# A minibinder at the strand edge of a DUF192 protein

A tryptophan stands out on an edge strand of the target, a DUF192 domain-containing protein from Gammaproteobacteria. The starting minibinder, 79 residues long, pairs its third strand with that edge and lays its first helix over the tryptophan's ring.

Target sequence: MEVAATPRQRQRGLMHRELLGKDEGMLMIFPEPQEVSLWMLNTRLPLDVGFFDRHGVLQSVMSMQPDGGEQLYHSPPGTLYALEMNRGWFDHYALLPGSRLKLPYAMTGE

Starting binder: MLEVERDDNFIIVRSDNKEEVIKIRAKLVKKHKKIAKEKGLEEELAKYQQTIVIEKNKEGKYELWMFIYFKDVLEELLK

In silico complex, binder last:
């Protein structure tokens, strides 16, 4: 699991990957709760993203389409974490809105 | 208000207005797709998938950071 706590790290996350392992992904940490907007550039991997509030509670999951970046995906307000995984990962582990993400307490966004 | 700059392979867009950043994003996506197709780079670029975020930074400005792997593509995007 990669962690991306700076703008530069968030933009470099899953680059250079042709495949993700079953439980590999990227956790983005933002500097404060907010609405973020995402899209995928140079899309090869079908990804799902889960958005979590400041308490680490999953608020929504979105499936991102490999459309060359045409769609823009908007998180709920109050999002502090975004977790990108292989498509179907959240379903596989029955992670629904209300599920809690365990985080190292020392991680903060910049 | 609207700032577009280059830092190495990054295009960085900032604005006090989120809608301005979203508008520039749409132009960059369209132009990047056109350039990639014209240069025959679509398959090669697929090796460099990235998720790009529009977010508010600590100064309250909305920004995105977009990494462009090939410098000639970056230069053409900024024209």
């Amino acid at each position: 699991m990669e962690v991306a706590a700076t703008p530069r790290q968030r933009q470099r996350g899953l680059m250079h990957r042709e495949l993700l392992g079953k439980d590999e992904g990227m956790l983005m940490i933002f500097p404060e709760p907010q609405e973020v907007s995402l899209w995928m550039l140079n899309t090869r991997l079908p990804l799902d993203v889960g958005f979590f509030d400041r308490h680490g509670v999953l608020q929504s999951v979105m499936s991102m389409q490999p459309d060359g970046g045409e769609q823009l995906y908007h998180s709920p307000p109050g999002t502090l974490y975004a977790l990108e995984m292989n498509r179907g990962w959240f379903d596989h582990y029955a992670l629904l809105p209300g599920s809690r993400l365990k985080l190292p307490y020392a991680m903060t966004g910049e | 208000m609207l700032e577009v700059e280059r830092d190495d392979n990054f295009i960085i867009v900032r604005s006090d207005n989120k809608e301005e950043v979203i508008k520039i994003r749409a132009k960059l996506v369209k132009k990047h797709k056109k350039i990639a197709k014209e240069k025959g780079l679509e398959e090669e670029l697929a090796k460099y998938q990235q998720t790009i975020v529009i977010e508010k930074n600590k100064e309250g400005k909305y920004e995105l950071w977009m990494f462009i792997y090939f410098k000639d593509v970056l230069e053409e995007l900024l024209k």

All structures and binding changes here are computed predictions, not experimental observations. Each design makes replacements in the template, meaning the best binder so far, and is compared with it.

## The loop and the pairing strand

Q: Binder Gln49 lies against target Asn42, Thr43, Arg44 and Leu45 and hydrogen-bonds to the backbone there. What does isoleucine in place of Gln49 do?

A: Computed binding goes up, and this design becomes the template. Ile49 settles among target Leu14, Arg17, Leu20, Thr43 and Leu45, a leucine-rich patch that probably suits a branched hydrocarbon better than an amide.

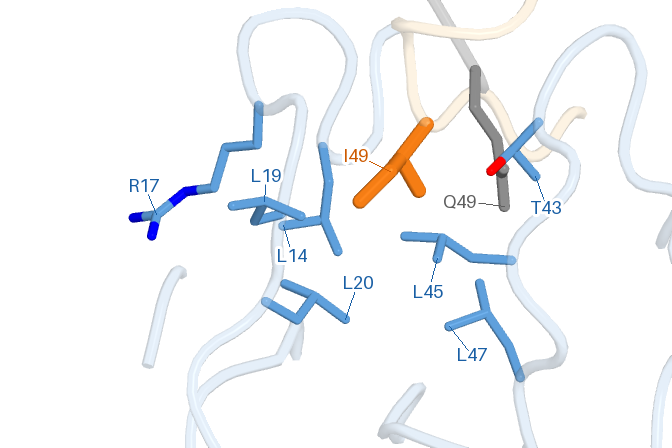
Isoleucine (orange) in place of Gln49 (gray), with target residues including Leu14, Leu20 and Leu45 in blue. Each close-up shows one of several predicted models, with close polar atoms joined by dashes; the description keeps to bonds found in a majority of the models.

Q: Binder Asp7 has no lasting target contact, while Ile52 pairs with target Trp39's backbone and touches Trp39 and Leu41. What follows from glutamate in place of Asp7 and leucine in place of Ile52?

A: The design scores above the template, and both replacements carry forward. Glu7 forms a salt bridge with target Arg8, and Leu52 keeps the old contacts. The longer acid, the different branching or both could be responsible.

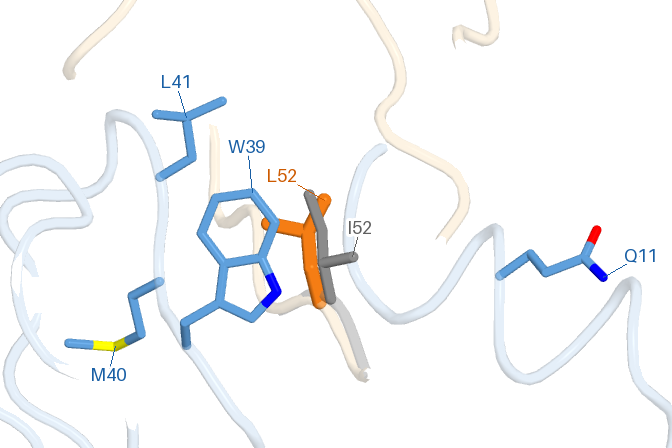
Leucine in place of Ile52, beside target Trp39 and Leu41.

Q: Binder Arg25 rests on target Trp39 and Leu72 and bonds to the Gly69 and Glu70 backbone. Binder Ile49 fills the leucine-rich patch, and Glu55 salt-bridges target Arg10. How does a design fare with lysine in place of Arg25, glycine in place of Ile49 and threonine in place of Glu55?

A: It is predicted to bind far more weakly. Lys25 loses target Leu72 and Glu70, Gly49 vacates the patch, and Thr55 lacks the salt bridge. Any of these losses could contribute.

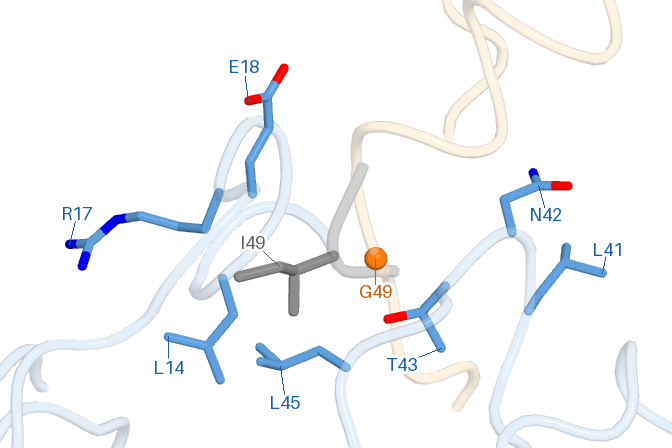
Glycine in place of Ile49, near target Leu14, Arg17, Asn42 and Leu45.

## Around target Trp39 and Leu41

Q: Binder Arg25 links target Trp39 with the loop around Glu70, and binder Met66 touches target Trp39 and Leu41. What happens with glutamine in place of Arg25 and tryptophan in place of Met66?

A: Computed binding goes down sharply. Gln25 retains only target Trp39, and Trp66 only target Leu41. Glutamine is probably too short to reach the loop, although this design cannot separate the two effects.

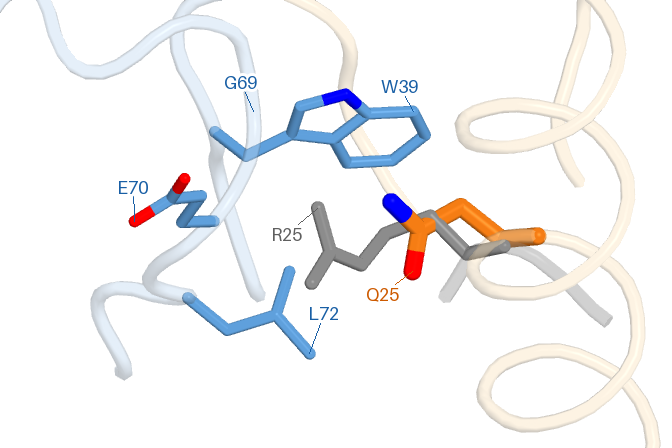
Glutamine in place of Arg25, with target Trp39, Gly69, Glu70 and Leu72.

Q: What about tryptophan in place of Met66 alone, where methionine touches target Trp39 and Leu41?

A: The predicted effect is negative. Trp66 again keeps only target Leu41, suggesting that a rigid ring fits less well than flexible methionine. The drop is smaller than in the previous design, so glutamine at binder position 25 probably carries its own cost.

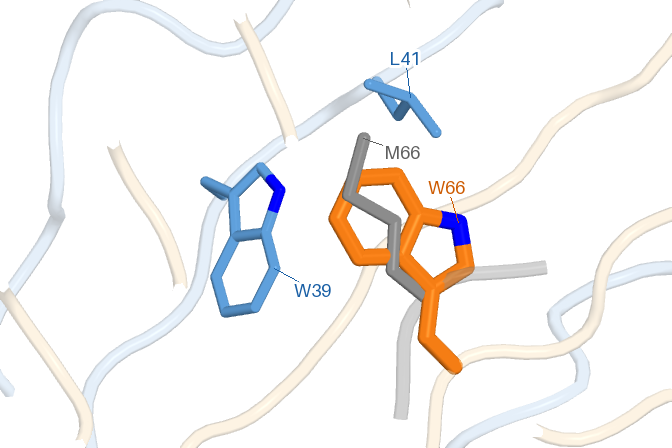
Tryptophan in place of Met66, beside target Trp39 and Leu41.

Q: Binder Ile49 nestles among target Leu14, Leu19, Leu20 and Leu45, with backbone bonds to Met15 and Arg17. What does glycine in place of Ile49 do by itself?

A: The design scores below the template. Gly49 only grazes the target, probably because it has no side chain to bury and loosens the loop. The earlier design with Gly49 falls further, which implicates its Lys25, its Thr55 or both.

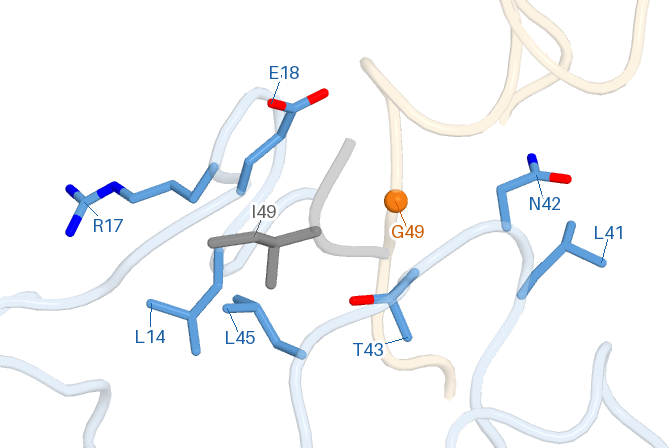
Glycine in place of Ile49, with target Leu14, Arg17, Thr43 and Leu45.

Q: Binder Leu52 touches target Trp39 and Leu41, while binder Lys56 and Tyr69 hydrogen-bond to target Gln34 and Met15, respectively. What comes of tryptophan in place of Leu52, histidine in place of Lys56 and asparagine in place of Tyr69?

A: The predicted effect is strongly negative. Trp52 keeps the same partners and His56 adds target Glu32, but Asn69 loses the bond to target Met15. The first helix also loses its bonds to target Glu70. Crowding by Trp52 is one possible cause among several.

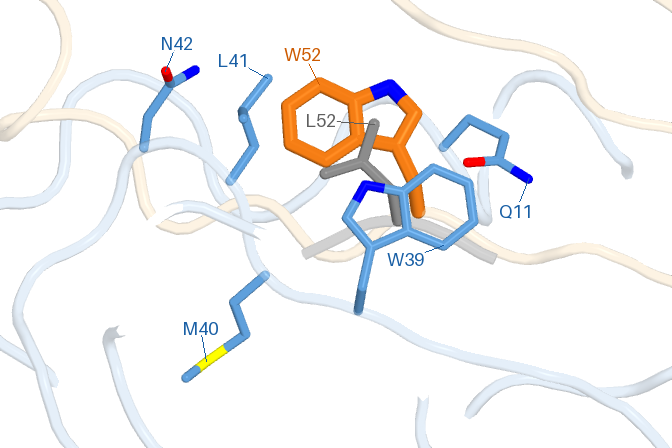
Tryptophan in place of Leu52, near target Gln11, Trp39 and Leu41.

## Along the paired strands

Q: Binder Ile54 pairs with the backbone of target Ser37 and touches target Leu72. What is the effect of methionine in place of Ile54?

A: Computed binding goes down steeply. Met54 keeps the pairing but lies against target Ser37 and Trp39, while the first helix loses contacts with target Ser37, Glu70 and Leu72. Isoleucine's compact, strand-favoring shape may help seat that helix.

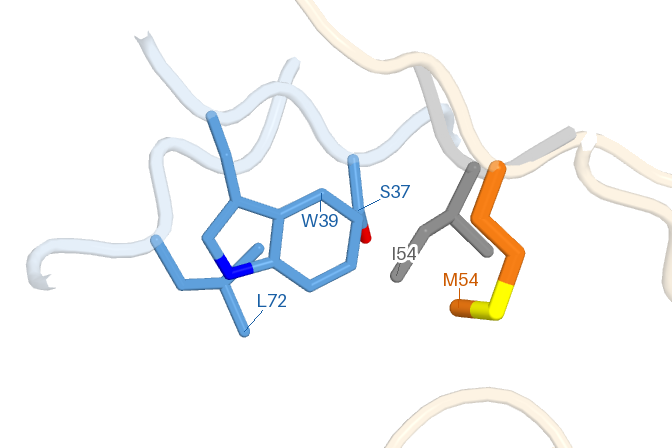
Methionine in place of Ile54, with target Ser37, Trp39 and Leu72.

Q: Binder His32 brushes target Leu41 and Asn42, and binder Glu55 salt-bridges target Arg10 while leaning on Phe30. What results from arginine in place of His32 and valine in place of Glu55?

A: The design scores far below the template. Its placement on the target is too uncertain to read contacts from. Valine cannot form the salt bridge, which may matter, but the arginine could also contribute.

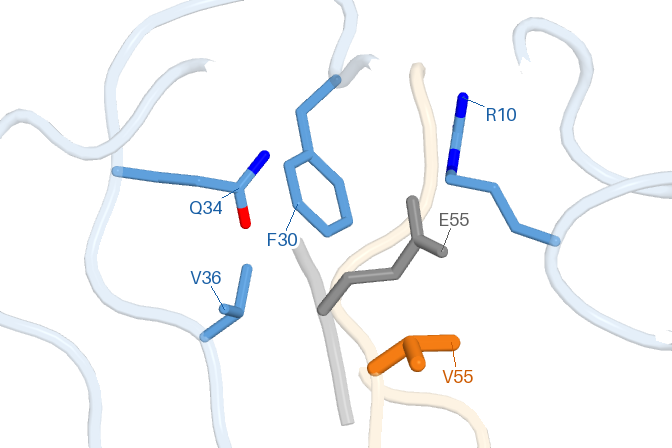
Valine in place of Glu55, laid onto the template's pose near target Arg10 and Phe30.

Q: Binder Lys33 salt-bridges target Glu70, binder Gln50 bonds to target Leu41 and Asn42, and binder Leu52 touches target Trp39 and Leu41. How do methionine in place of Lys33, asparagine in place of Gln50 and methionine in place of Leu52 fare together?

A: The design is predicted to bind more weakly. Strand pairing survives, but Met33 merely touches target Gly68, and Asn50 trades the bond to target Asn42 for a backbone bond to Thr43. The lost polar links plausibly contribute, though no replacement is isolated.

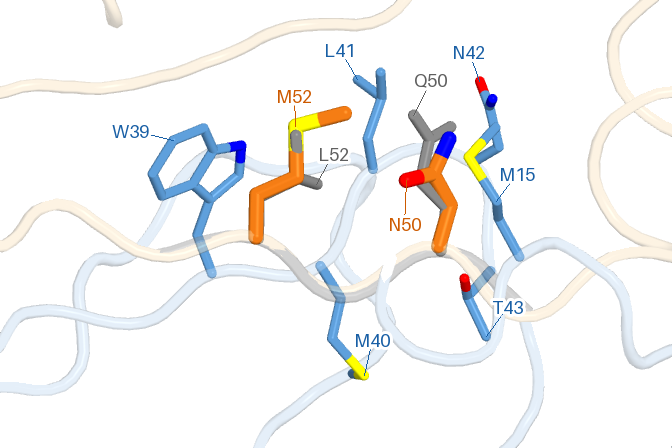
Asparagine in place of Gln50 and methionine in place of Leu52, along target Trp39 to Thr43.

Q: Binder Glu55 pairs its charge with target Arg10 beside Phe30. What does leucine in place of Glu55 do?

A: Computed binding goes down a long way, and no reliable bound arrangement emerges. Leucine presumably gives up the salt bridge without supplying enough packing in return.

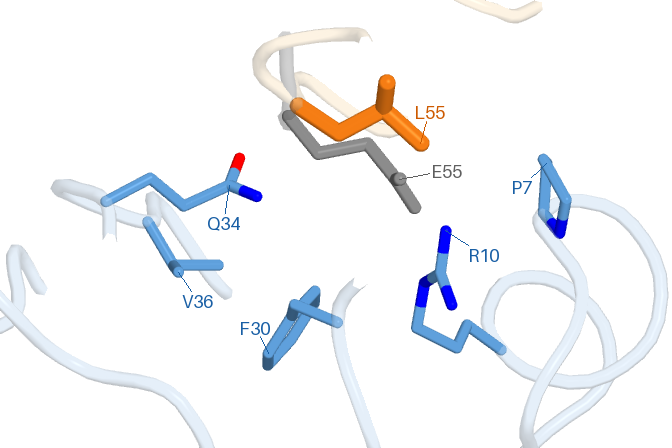
Leucine in place of Glu55, near target Pro7, Arg10 and Phe30.

Q: Binder Ile49 occupies the leucine-rich patch, Lys56 bonds through its backbone to target Gln34, and binder Trp65 touches target Gln11. What happens with tyrosine in place of Ile49, histidine in place of Lys56 and tyrosine in place of Trp65?

A: This design scores far below the template. Tyr49 reaches target Leu47, His56 adds target Glu32, and Tyr65 adds target Pro7 and Arg8. These gains do not explain the drop, though packing lost along the pairing strand may point to a disturbed fit.

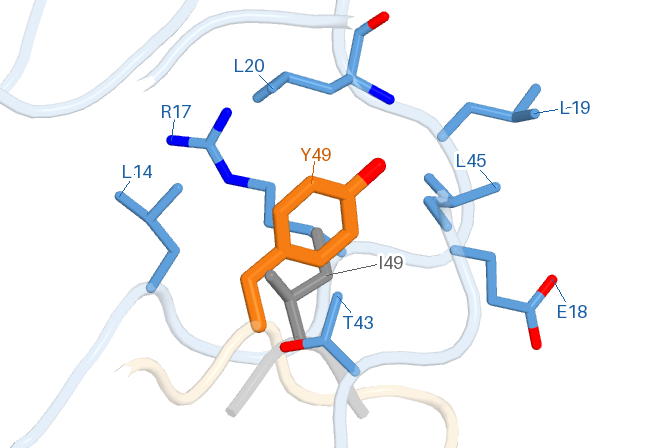
Tyrosine in place of Ile49, among target Leu14, Arg17, Leu20 and Leu45.

## The helices and the charged rim

Q: Binder Val29 touches target Trp39 and Gly69, binder Lys33 salt-bridges target Glu70, and binder Glu42 skims target Arg44. What follows from glutamate in place of Val29, isoleucine in place of Lys33 and aspartate in place of Glu42?

A: The predicted effect is large and negative, with no dependable model of the complex. Adding an acid and removing a base near target Glu70 could be unfavorable, but there are no contacts to confirm this.

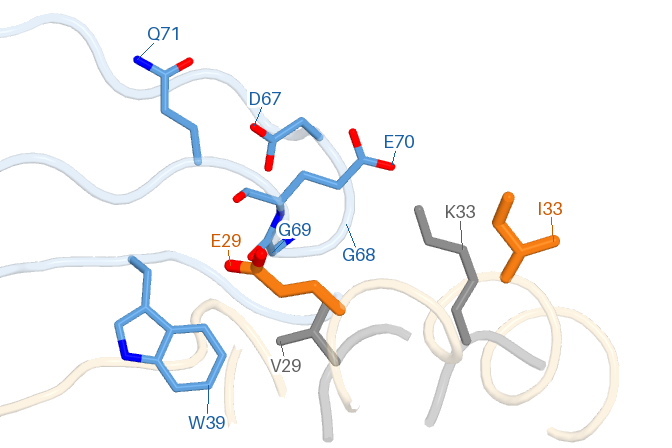
Glutamate in place of Val29 and isoleucine in place of Lys33, laid onto the template's pose near target Trp39 and Glu70.

Q: Binder Glu55 meets target Arg10 and Phe30. What does tryptophan in place of Glu55 do?

A: Computed binding stays about level, and the template keeps glutamate. Trp55 spreads over target Pro7, Arg10, Phe30 and Pro31. Its broad ring probably makes up for the salt bridge in a way that leucine cannot.

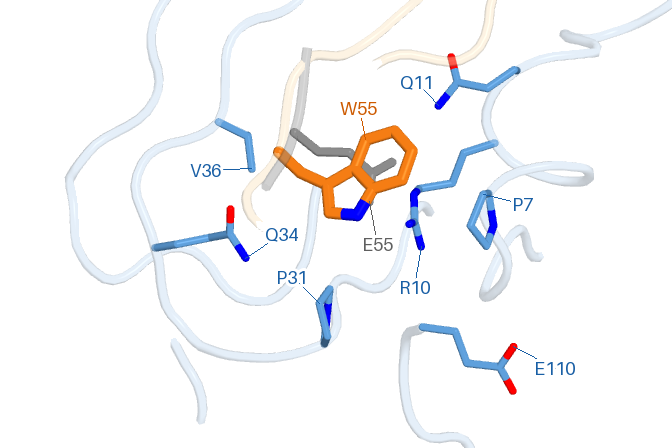
Tryptophan in place of Glu55, with target Pro7, Arg10 and Pro31.

Q: Binder Arg25 spans target Trp39 and the Glu70 loop, binder Leu45 touches target Asn42, and binder Tyr48 makes only glancing contacts. What comes of leucine in place of Arg25, valine in place of Leu45 and lysine in place of Tyr48?

A: The design is predicted to bind much more weakly. Lys48 gains a salt bridge with target Glu18 and Val45 keeps its partner, but Leu25 retains only target Trp39. Reduced contact with the loop recurs in each design lacking Arg25, making it a likely contributor.

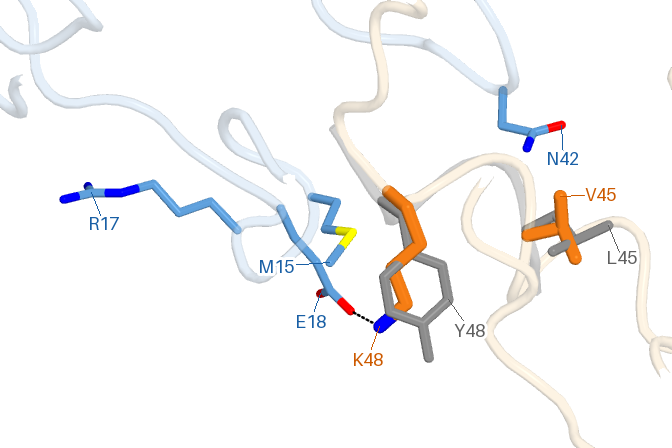
Lysine in place of Tyr48 and valine in place of Leu45, near target Glu18 and Asn42.

Q: Binder Phe10, Ala46 and Lys47 touch target Gln11, Arg44 and Glu18, respectively. What results from glutamate in place of Phe10, leucine in place of Ala46 and arginine in place of Lys47?

A: The design is predicted to bind more tightly and becomes the template. Glu10 salt-bridges target Arg12, although binder Glu7 loses its bridge to target Arg8. Leu46 adds packing with target Thr43 and a backbone bond to Arg44, while binder Arg47 keeps the old contact. Charge pairing and the larger nonpolar side chain may both help.

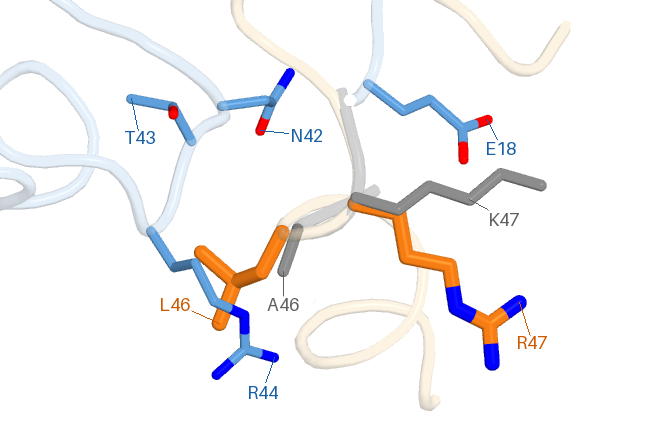
Leucine in place of Ala46 and arginine in place of Lys47, with target Glu18, Thr43 and Arg44.

## Side chains flanking the target's edge strand

Q: Binder Leu52 and Leu64 both touch target Trp39, and binder Glu55 now engages target Arg10, Gln11 and Phe30. How does a design fare with isoleucine in place of Leu52, isoleucine in place of Glu55 and valine in place of Leu64?

A: It scores far below the template. Ile52 and Val64 keep their partners, while Ile55 exchanges its polar bonds for packing with target Phe30, Pro31 and Val36. Given the result with leucine at that position, Ile55 is a likely contributor, though it is not tested alone.

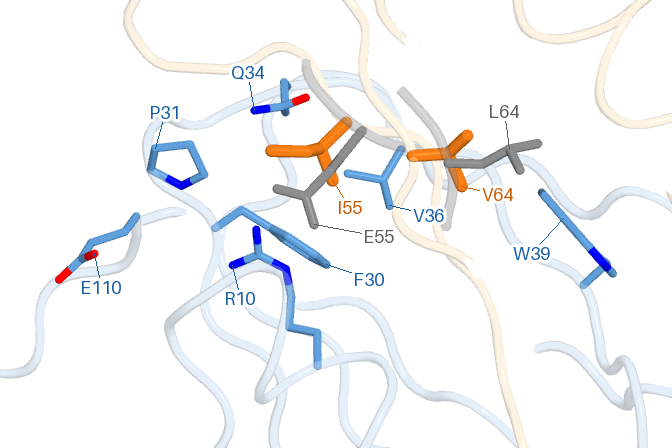
Isoleucine in place of Glu55 and valine in place of Leu64, with target Arg10, Phe30 and Trp39.

Q: Binder Leu45, in the second helix, rests against target Asn42. What is the effect of valine in place of Leu45?

A: Computed binding goes down. Val45 still touches target Asn42, but binder Leu46 loses its packing with target Arg44, and binder Glu10 its salt bridge. Valine is shorter and less suited to helices, so it may shift this segment.

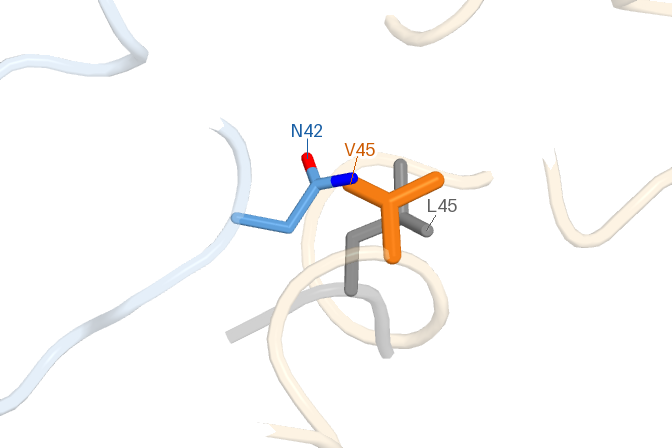
Valine in place of binder Leu45, beside target Asn42.

Q: Binder Leu52 pairs with target Trp39's backbone and lies against Trp39 and Leu41. What does aspartate in place of Leu52 do?

A: The predicted effect is negative. Asp52 keeps the pairing and adds a hydrogen bond to target Trp39, but loses Leu41. The new bond probably cannot repay the cost of placing a charge in nonpolar surroundings.

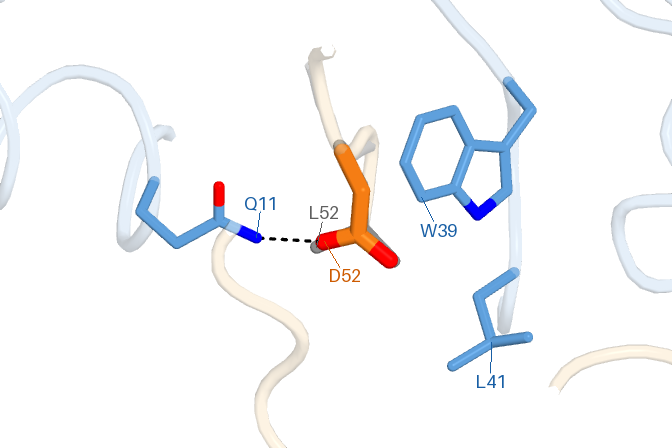
Aspartate in place of Leu52, with target Gln11, Trp39 and Leu41.

## The whole interface

The best design carries glutamate in place of both Asp7 and Phe10, leucine in place of both Ala46 and Ile52, arginine in place of Lys47 and isoleucine in place of Gln49. It is predicted to bind far more tightly than the starting binder.

Final binder: MLEVEREDNEIIVRSDNKEEVIKIRAKLVKKHKKIAKEKGLEEELLRYIQTLVIEKNKEGKYELWMFIYFKDVLEELLK

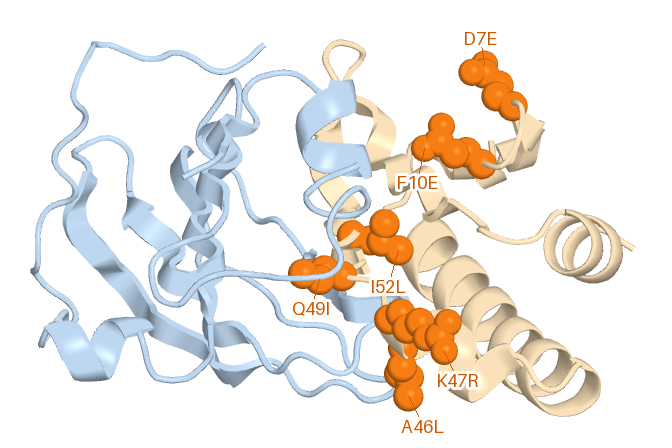
The final complex, with the target pale blue, the binder pale orange and the side chains that differ from the start as orange spheres.

The predictions favor a binder strand, positions 50 to 54, paired with the target's edge from Ser37 to Asn42 and surrounded by well-fitting nonpolar side chains. On the binder, that means isoleucine at 49 for the leucine-rich patch, leucine at 45 and 52, isoleucine at 54 and methionine at 66.

Around this core, they favor complementary polar groups. Binder position 55 suits glutamate facing target Arg10, with tryptophan doing about as well. Binder Arg25 and Lys33 hold the target's Glu70 loop, and binder Glu10 meets target Arg12, although the evidence for these three comes only from combined replacements.

The predictions disfavor glycine at binder position 49, aspartate at 52, methionine at 54, medium-sized aliphatic residues at 55, valine at 45 and tryptophan at 66. A new contact is no sure gain, especially when the pairing strand or the first helix loses contacts in exchange.